Mutating a nanobody against an Allobaculum NUDIX hydrolase

The site on this NUDIX hydrolase from Allobaculum mixes two kinds of chemistry. Aromatic and aliphatic side chains on its strands and a neighboring helix offer surface to bury, but charged groups lie right beside them. A nanobody (VHH) has to cover the nonpolar parts while leaving those charges either partnered or in water. All complexes here are computer models, and every binding outcome is a prediction drawn from them, not a measurement.

Target sequence: MDEKTIYQGPIFSLIKTGMLLNGKEVERDVIRHVGGAAVVALKDSQILLVRQHRAGSGEVMIEIPAGMIDPGETPEQTAMRELNEETGYVCDPLEKLCSFYPTPGYDSEKLHVYLGQNARAARNRLDPDENEEIHLFWMDFDKALEMVINGEIDDAKTIIGILLTERKRTKR

Starting nanobody: QVQLQESGGGLVQAGGSLRLSCAVSGITSNLYQVYWYRQAPGKQRELVAIIMSVGATDYADSAKGRFTISRDNTKNTVYLQMDNLKPEDTAVYYCNALHKGKEYWGQGTQVTVSS

The two are predicted to dock like this:
Amino acid sequence: MDEKTIYQGPIFSLIKTGMLLNGKEVERDVIRHVGGAAVVALKDSQILLVRQHRAGSGEVMIEIPAGMIDPGETPEQTAMRELNEETGYVCDPLEKLCSFYPTPGYDSEKLHVYLGQNARAARNRLDPDENEEIHLFWMDFDKALEMVINGEIDDAKTIIGILLTERKRTKR
Amino acid sequence: QVQLQESGGGLVQAGGSLRLSCAVSGITSNLYQVYWYRQAPGKQRELVAIIMSVGATDYADSAKGRFTISRDNTKNTVYLQMDNLKPEDTAVYYCNALHKGKEYWGQGTQVTVSS
Repeated sequence: MDEKTIYQGPIFSLIKTGMLLNGKEVERDVIRHVGGAAVVALKDSQILLVRQHRAGSGEVMIEIPAGMIDPGETPEQTAMRELNEETGYVCDPLEKLCSFYPTPGYDSEKLHVYLGQNARAARNRLDPDENEEIHLFWMDFDKALEMVINGEIDDAKTIIGILLTERKRTKR
Repeated sequence: QVQLQESGGGLVQAGGSLRLSCAVSGITSNLYQVYWYRQAPGKQRELVAIIMSVGATDYADSAKGRFTISRDNTKNTVYLQMDNLKPEDTAVYYCNALHKGKEYWGQGTQVTVSS
């Protein structure tokens, strides 16, 4: 199986991979991505959300905190670290909600979503990047669910995290 | 063509109140969020208050207990009631609307709080 690296960047690489299909060589374009972890962080009946511009969608998105897995980290370690770094909050313990592939047809990215209850401030400061503004806010969970249903929240891991959390809350 | 127009700024003495308005035109539904920001001379723009389409609100620590954001969907207008104003609240205040992933900004309105 021959792979050719076409592009290697800080977030992903673009690979062409060859395989035999019915005796003929076929090439496929593949994005290699280390994957990420995200947290539905709750305090009382509120959910912690961030607002940020995303280069991929070209849009300002409302999302649960998330980030890429660093070398040597488990997804749970990533979730704890990214929650702290992006928001200044901590949740312990974390409960796994799911893992999924957003785009399995050509992207190896896998996302791992956790639920953290009883979030508490460890730090409350975010340094705005000169190129990006990330704004942190709390919202009543049922209002966030309403925004998922009406389409205003359209980030996949955020939709999935909110819906799975709602299912746990209503099936206790 | 979405347009935002702030009004209600001005000069006020410390301890006083102002009500800012953000009139939103060009959006045919109520599905937008409004964010009030402020920027003092030589400082970075900072978030003050948020109101979502669904009515959820949040505030920066510097605004909690003194500022109240609200919306009137029949007028497509968002208000920022600012009470117990302090000299450090002096800034240009901007409204920002988020609709279908696109941001829209007003021109800003000056708030000056004298001691």

Residues are numbered sequentially along each chain, not by an antibody scheme. Each variant is made from the best design so far and compared with it.

Variant 1. L98K, in CDR3, is predicted to impair binding severely. The binder's Leu98 rests against Val60 on a target strand, and with lysine there the complex cannot be modeled reliably. A charged side chain is probably a poor partner for valine. Leu98 stays.

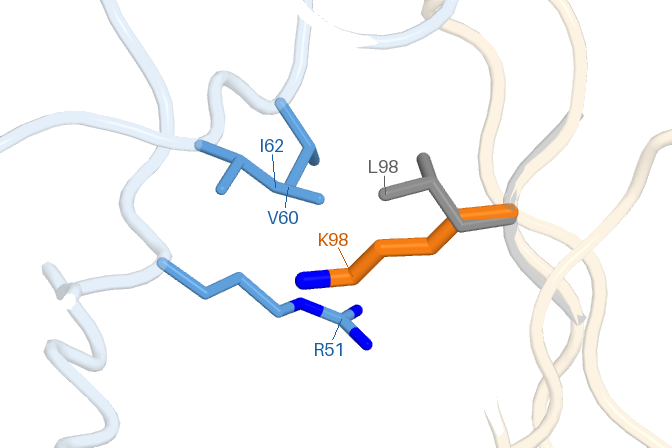
L98K laid onto the earlier pose near target Arg51, Val60 and Ile62, with the old side chain gray, the new one orange and target residues blue. Throughout, dashed lines are the polar contacts of just the one model drawn; some don't hold up in repeat predictions, and the text doesn't count them.

Variant 2. V54L, in CDR2, underperforms badly in silico. The binder's Val54 nestles against Lys143, Glu146 and Met147 on the target helix, and its backbone hydrogen-bonds to Lys143. The leucine variant has no dependable pose, which suggests that this spot is sensitive to side-chain shape. Val54 is kept.

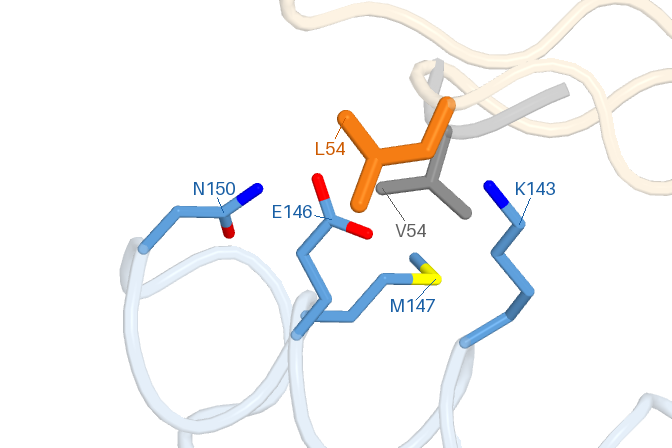
V54L laid onto the earlier pose beside target Lys143, Glu146, Met147 and Asn150.

Variant 3. D58F, in CDR2, comes out behind in the prediction. The binder's Asp58 touches target Phe137 and hydrogen-bonds to the backbone of Trp138. Phenylalanine keeps the Phe137 contact but gives up the bond, apparently for too little in return, although binder Tyr35 gains a hydrogen bond to target Arg51. The mutation is dropped.

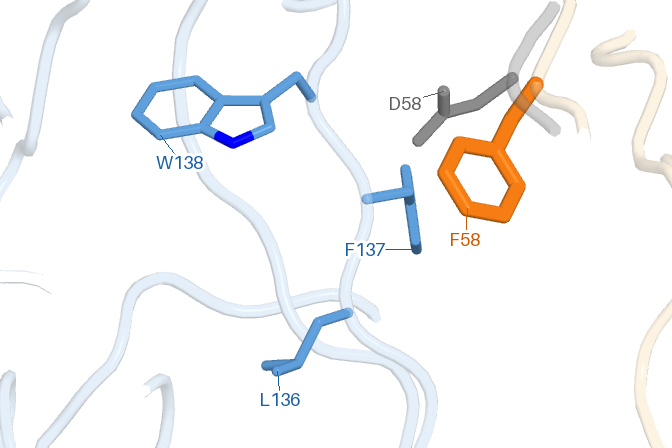
D58F with target Leu136, Phe137 and Trp138.

Variant 4. D58Y is predicted to improve binding. Tyrosine also gives up the aspartate's hydrogen bond, but it lies against both Phe137 and Trp138 of the target, and this wider aromatic contact may compensate. It differs from phenylalanine only by a hydroxyl, which shows no hydrogen bond to the target, so that group's role is unclear. This becomes the best design so far.

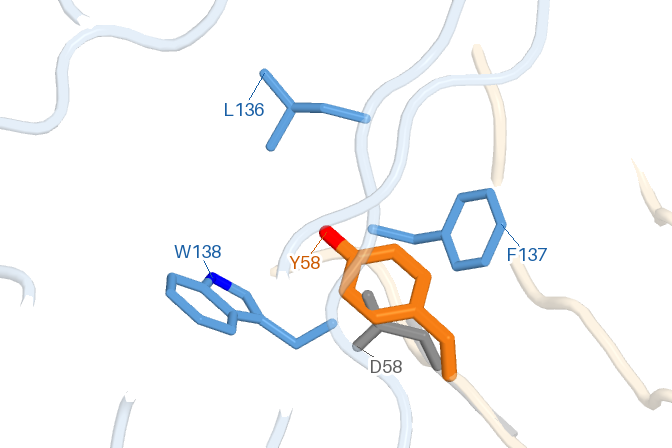
D58Y with target Leu136, Phe137 and Trp138.

Variant 5. K102R, in CDR3, leaves predicted binding essentially unchanged. Neither lysine nor arginine at this binder position makes a lasting contact with the target, and the charge is conserved, so the interface has little reason to respond. Lys102 remains.

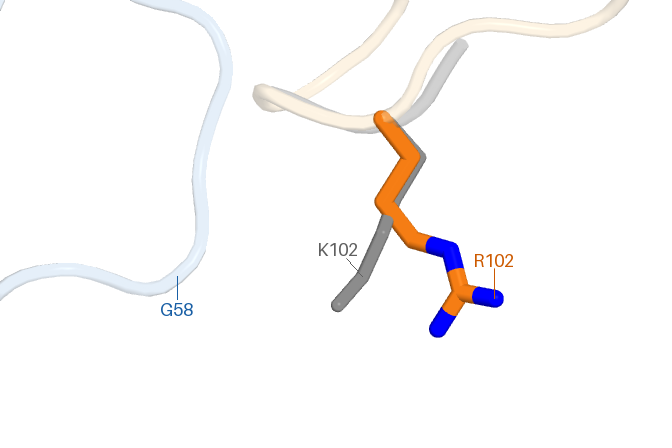
K102R near target Gly58.

Variant 6. Y35D in CDR1 with K100R in CDR3 is computed to be strongly unfavorable. Before the change, binder Tyr35 leans on target Arg51 and binder Lys100 only grazes target Glu59. Aspartate could in principle pair with the arginine, but the model settles on no trustworthy arrangement. Neither mutation can be singled out, and the pair is set aside.

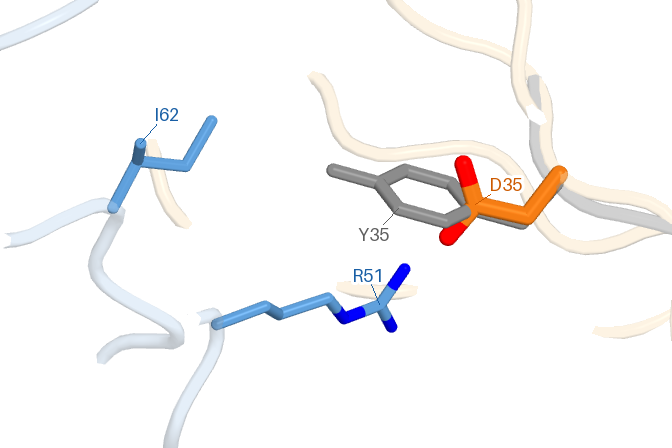
Y35D laid onto the earlier pose near target Arg51 and Ile62.

Variant 7. Y35F with M52L, in CDR1 and CDR2, is expected to hurt considerably. The first removes a hydroxyl from the binder ring next to target Arg51. The second puts a shorter, branched side chain where methionine spans target Phe137, Met139 and Met147. Both look conservative, yet the pose becomes uncertain, and either could be responsible. Both are discarded.

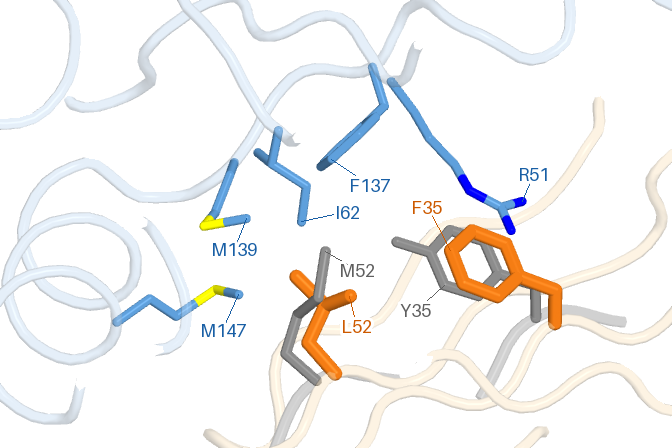
M52L and Y35F with target Arg51, Ile62, Phe137, Met139 and Met147.

Variant 8. L98H falls far behind in the prediction. A polar ring replaces the binder leucine that meets target Val60, and no reliable complex emerges. Histidine is mostly neutral, so the trouble at this position probably extends beyond charge to polarity or shape. Leucine is retained.

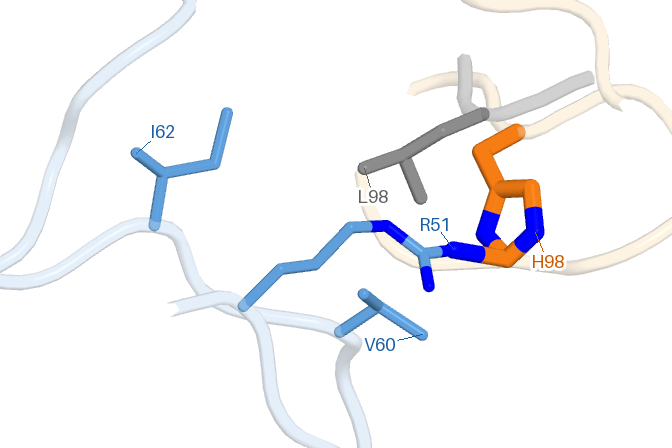
L98H with target Arg51, Val60 and Ile62.

Variant 9. L31Y in CDR1 with I50V in CDR2 underperforms by a wide margin in silico. Binder Tyr31 keeps the leucine's contact with target Glu152 and adds Asn150, while Val50 touches target Phe137 as isoleucine did. Binder Tyr35 and Tyr37 gain hydrogen bonds to target Arg51, and Tyr58 reaches Met139, but Ala56 loses target Met139 and Lys143. These mixed shifts do not clearly explain so large a drop. The pair is not adopted.

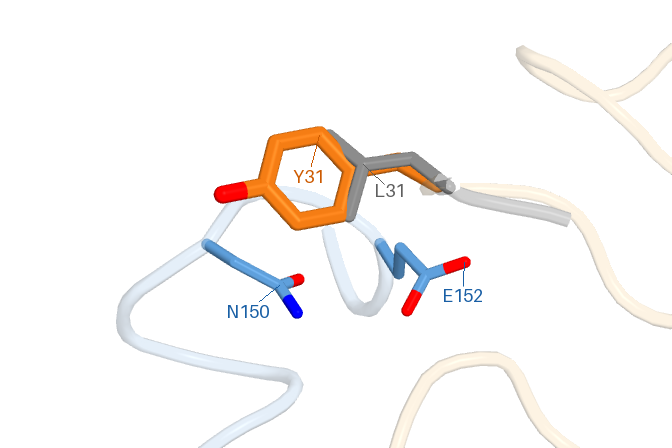
L31Y with target Asn150 and Glu152.

Variant 10. S53A in CDR2 with L98R in CDR3 is predicted to impair binding greatly. Alanine lacks the hydroxyl with which binder Ser53 can hydrogen-bond to target Glu152, and arginine brings a charge to the spot facing target Val60. The variant cannot be placed with confidence. This fits the earlier substitutions of Leu98, though the lost serine may contribute. Neither is kept.

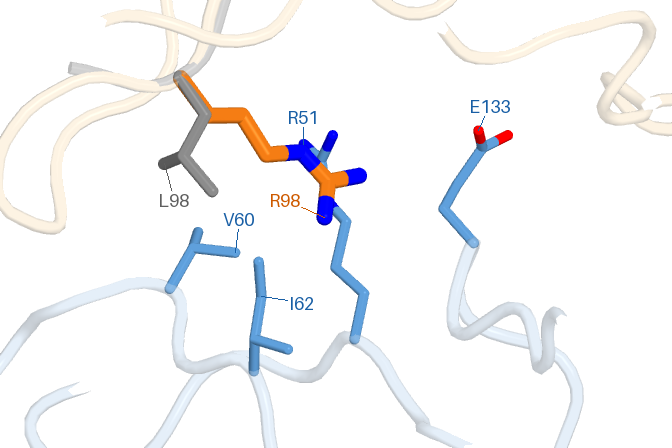
L98R laid onto the earlier pose near target Arg51, Val60, Ile62 and Glu133.

Variant 11. L98Y is computed to be highly unfavorable. Tyrosine offers plenty of nonpolar surface to target Val60, yet the binding mode is again unresolved. Every replacement tried here is both bulkier or longer and more polar than leucine, so a compact aliphatic group seems the better fit. Leu98 stays.

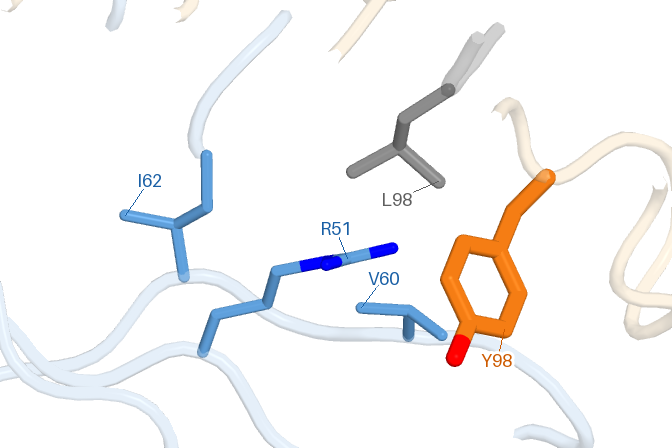
L98Y with target Arg51, Val60 and Ile62.

Variant 12. L31P with V54A, in CDR1 and CDR2, comes out well behind in the prediction. Proline constrains the binder backbone where leucine meets target Glu152, and alanine trims the side chain that sits against the target helix at Lys143, Glu146 and Met147. With no credible pose, the two effects cannot be separated. Both are dropped.

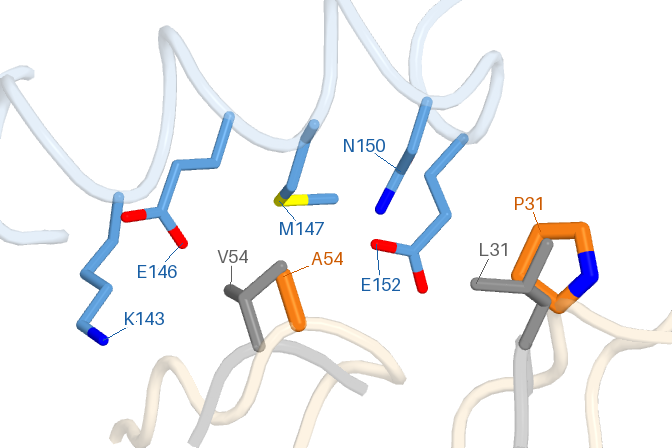
V54A and L31P with target Lys143, Glu146, Met147, Asn150 and Glu152.

Variant 13. I50L with A56W, both in CDR2, is expected to hurt a great deal. Binder Ala56 touches target Met139 and Lys143, and tryptophan extends this to Phe137, Trp138 and Asp140. Meanwhile Leu50 makes no steady contact, and binder Tyr58 also loses Phe137. The large ring may displace its neighbors, though the leucine could share the blame. The pair is rejected.

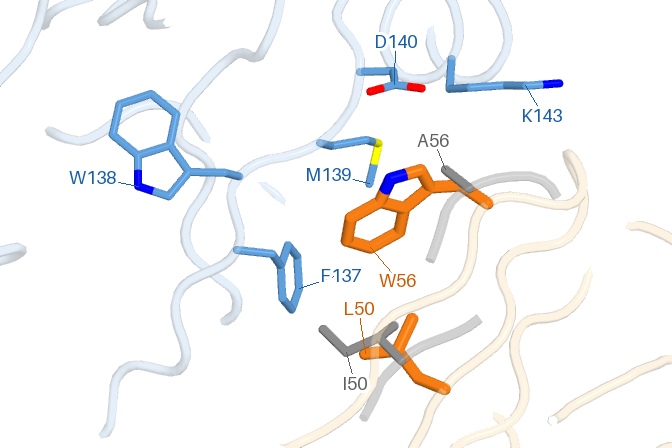
A56W and I50L with target Phe137, Trp138, Met139, Asp140 and Lys143.

Variant 14. Y35D with M52F outperforms the best design so far in silico. Binder Asp35 forms a salt bridge with target Arg51, where tyrosine had simply leaned, and Phe52 covers target Phe137, Met139 and Met147 as methionine did. Binder Gln33 leaves Met147 and hydrogen-bonds to Arg51, while Asn96 loses its bond to that arginine and Ile50 slips off Phe137. Charge pairing and a rigid ring on a nonpolar patch are both plausible gains. However, Y35D fared poorly alongside K100R, so the credit belongs to the combination. Both mutations are carried forward.

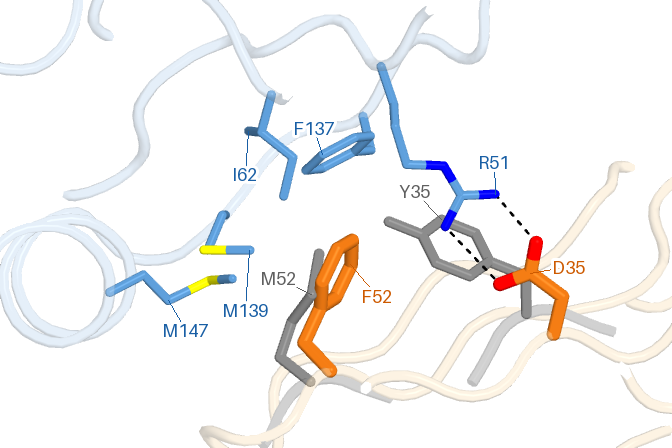
M52F and Y35D with target Arg51, Ile62, Phe137, Met139 and Met147.

Variant 15. I50V, on its own, is computed to be favorable. In this background binder Ile50 only brushes target Arg51, whereas valine meets target Phe137, and framework Leu47 now reaches that ring too. The smaller side chain may settle more easily alongside Phe52. The same mutation was part of a poor result in variant 9, so either L31Y caused that drop or valine's benefit depends on its neighbors. Val50 joins the best design so far.

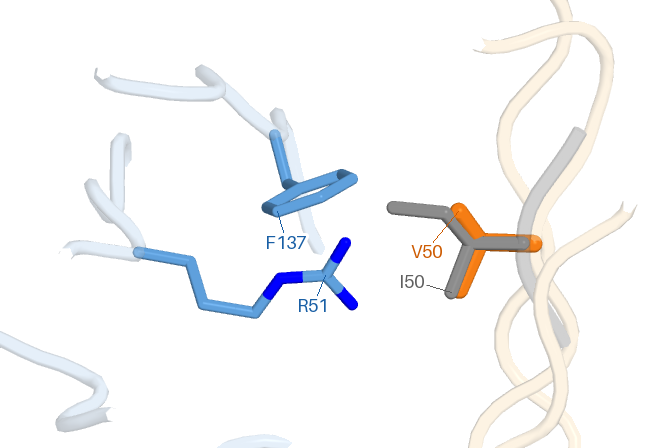
I50V with target Arg51 and Phe137.

Variant 16. Y32F in CDR1 with G101S in CDR3 is predicted to impair binding sharply. Either ring at binder position 32 only skims target Glu152. Binder Gly101 makes a backbone-to-backbone hydrogen bond with target Val60, which serine trades for contact and a hydrogen bond with Glu59. Binder Leu47 also loses target Phe137. The lost backbone pairing is a plausible cause, but it is not tested alone. Both mutations are left out.

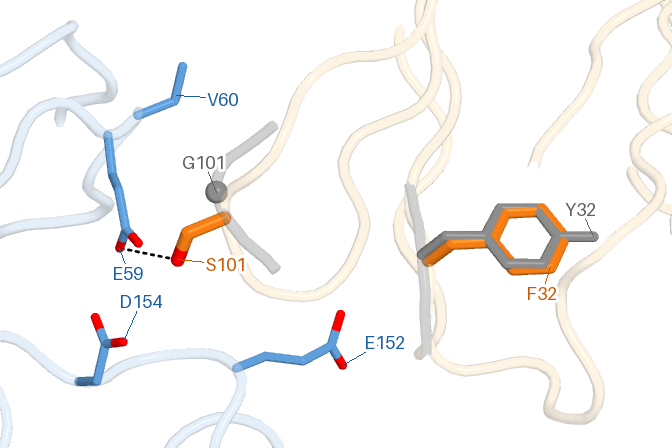
G101S and Y32F with target Glu59, Val60, Glu152 and Asp154.

Variant 17. S53N underperforms in silico. Binder Ser53 hydrogen-bonds to Glu152 in a target loop, while asparagine has only glancing contact with Asn150 and Glu152. Framework Tyr37 also stops resting against target His135. The longer amide seems unable to reproduce serine's bonding geometry, so serine stays.

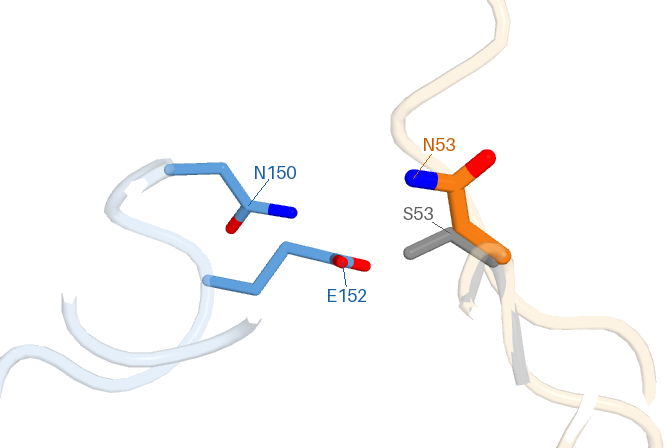
S53N with target Asn150 and Glu152.

Variant 18. Y32F with S53R lands far behind in the prediction. Binder Arg53 forms a salt bridge and a backbone hydrogen bond with target Glu152, and also bonds to the backbone of Asn150. However, binder Leu31 loses both of those target residues, and Phe32 loses the tyrosine's faint contact with Glu152. Arginine may crowd out Leu31, but Y32F is common to this variant and variant 16 and could itself be costly. Neither is adopted.

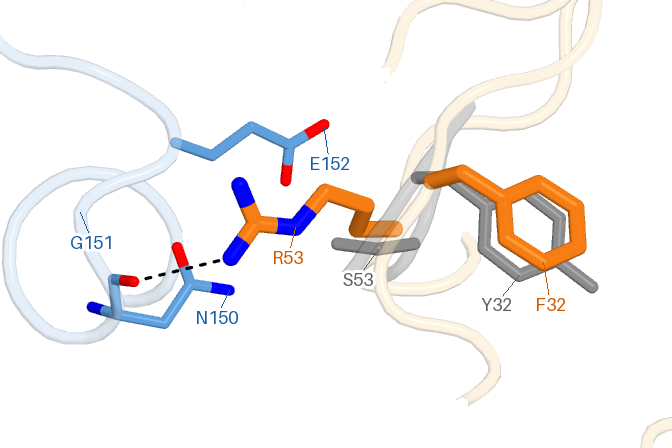
S53R and Y32F with target Asn150, Gly151 and Glu152.

The best design overall is variant 15, which carries Y35D, I50V, M52F and D58Y. It comes out far ahead of the starting nanobody in the prediction, and its interface is modeled with confidence.

Final nanobody: QVQLQESGGGLVQAGGSLRLSCAVSGITSNLYQVDWYRQAPGKQRELVAVIFSVGATYYADSAKGRFTISRDNTKNTVYLQMDNLKPEDTAVYYCNALHKGKEYWGQGTQVTVSS

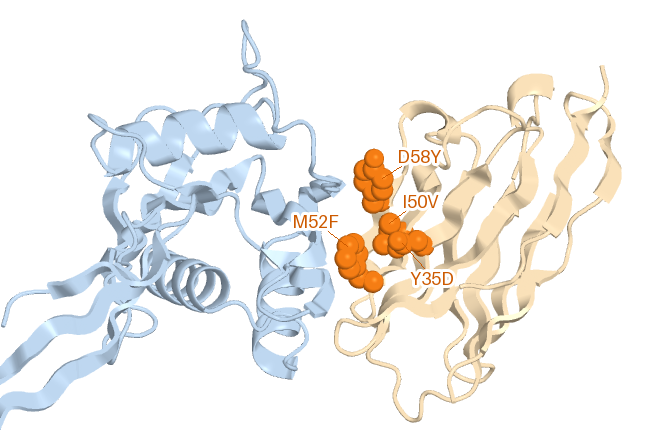
The whole final complex, with the target pale blue, the binder pale orange and the side chains that differ from the start as orange spheres.

The predictions favor a binder that covers the target's Phe137, Met139 and Met147 with well-fitted, largely nonpolar side chains. In the final model, binder Phe52 spans that patch, with Leu47, a compact Val50 and Tyr58 gathered around Phe137. Tyrosine is preferred to both phenylalanine and aspartate at 58. Next to this patch, target Arg51 takes polar partners: a salt bridge from binder Asp35, favored in combination with Phe52, and hydrogen bonds from Gln33 and Tyr37.

Elsewhere the models favor modest side chains on the binder: valine at 54 and alanine at 56 near the target helix, and serine at 53 and leucine at 31 against target Glu152. At target Val60 they favor leucine at binder position 98 and a glycine at 101 that pairs backbone to backbone. They disfavor charged or aromatic residues at 98, leucine at 54 and asparagine at 53. Larger residues at 31, 53 and 56 add contacts, but each appears in a paired variant that displaces existing contacts and is predicted to bind much worse.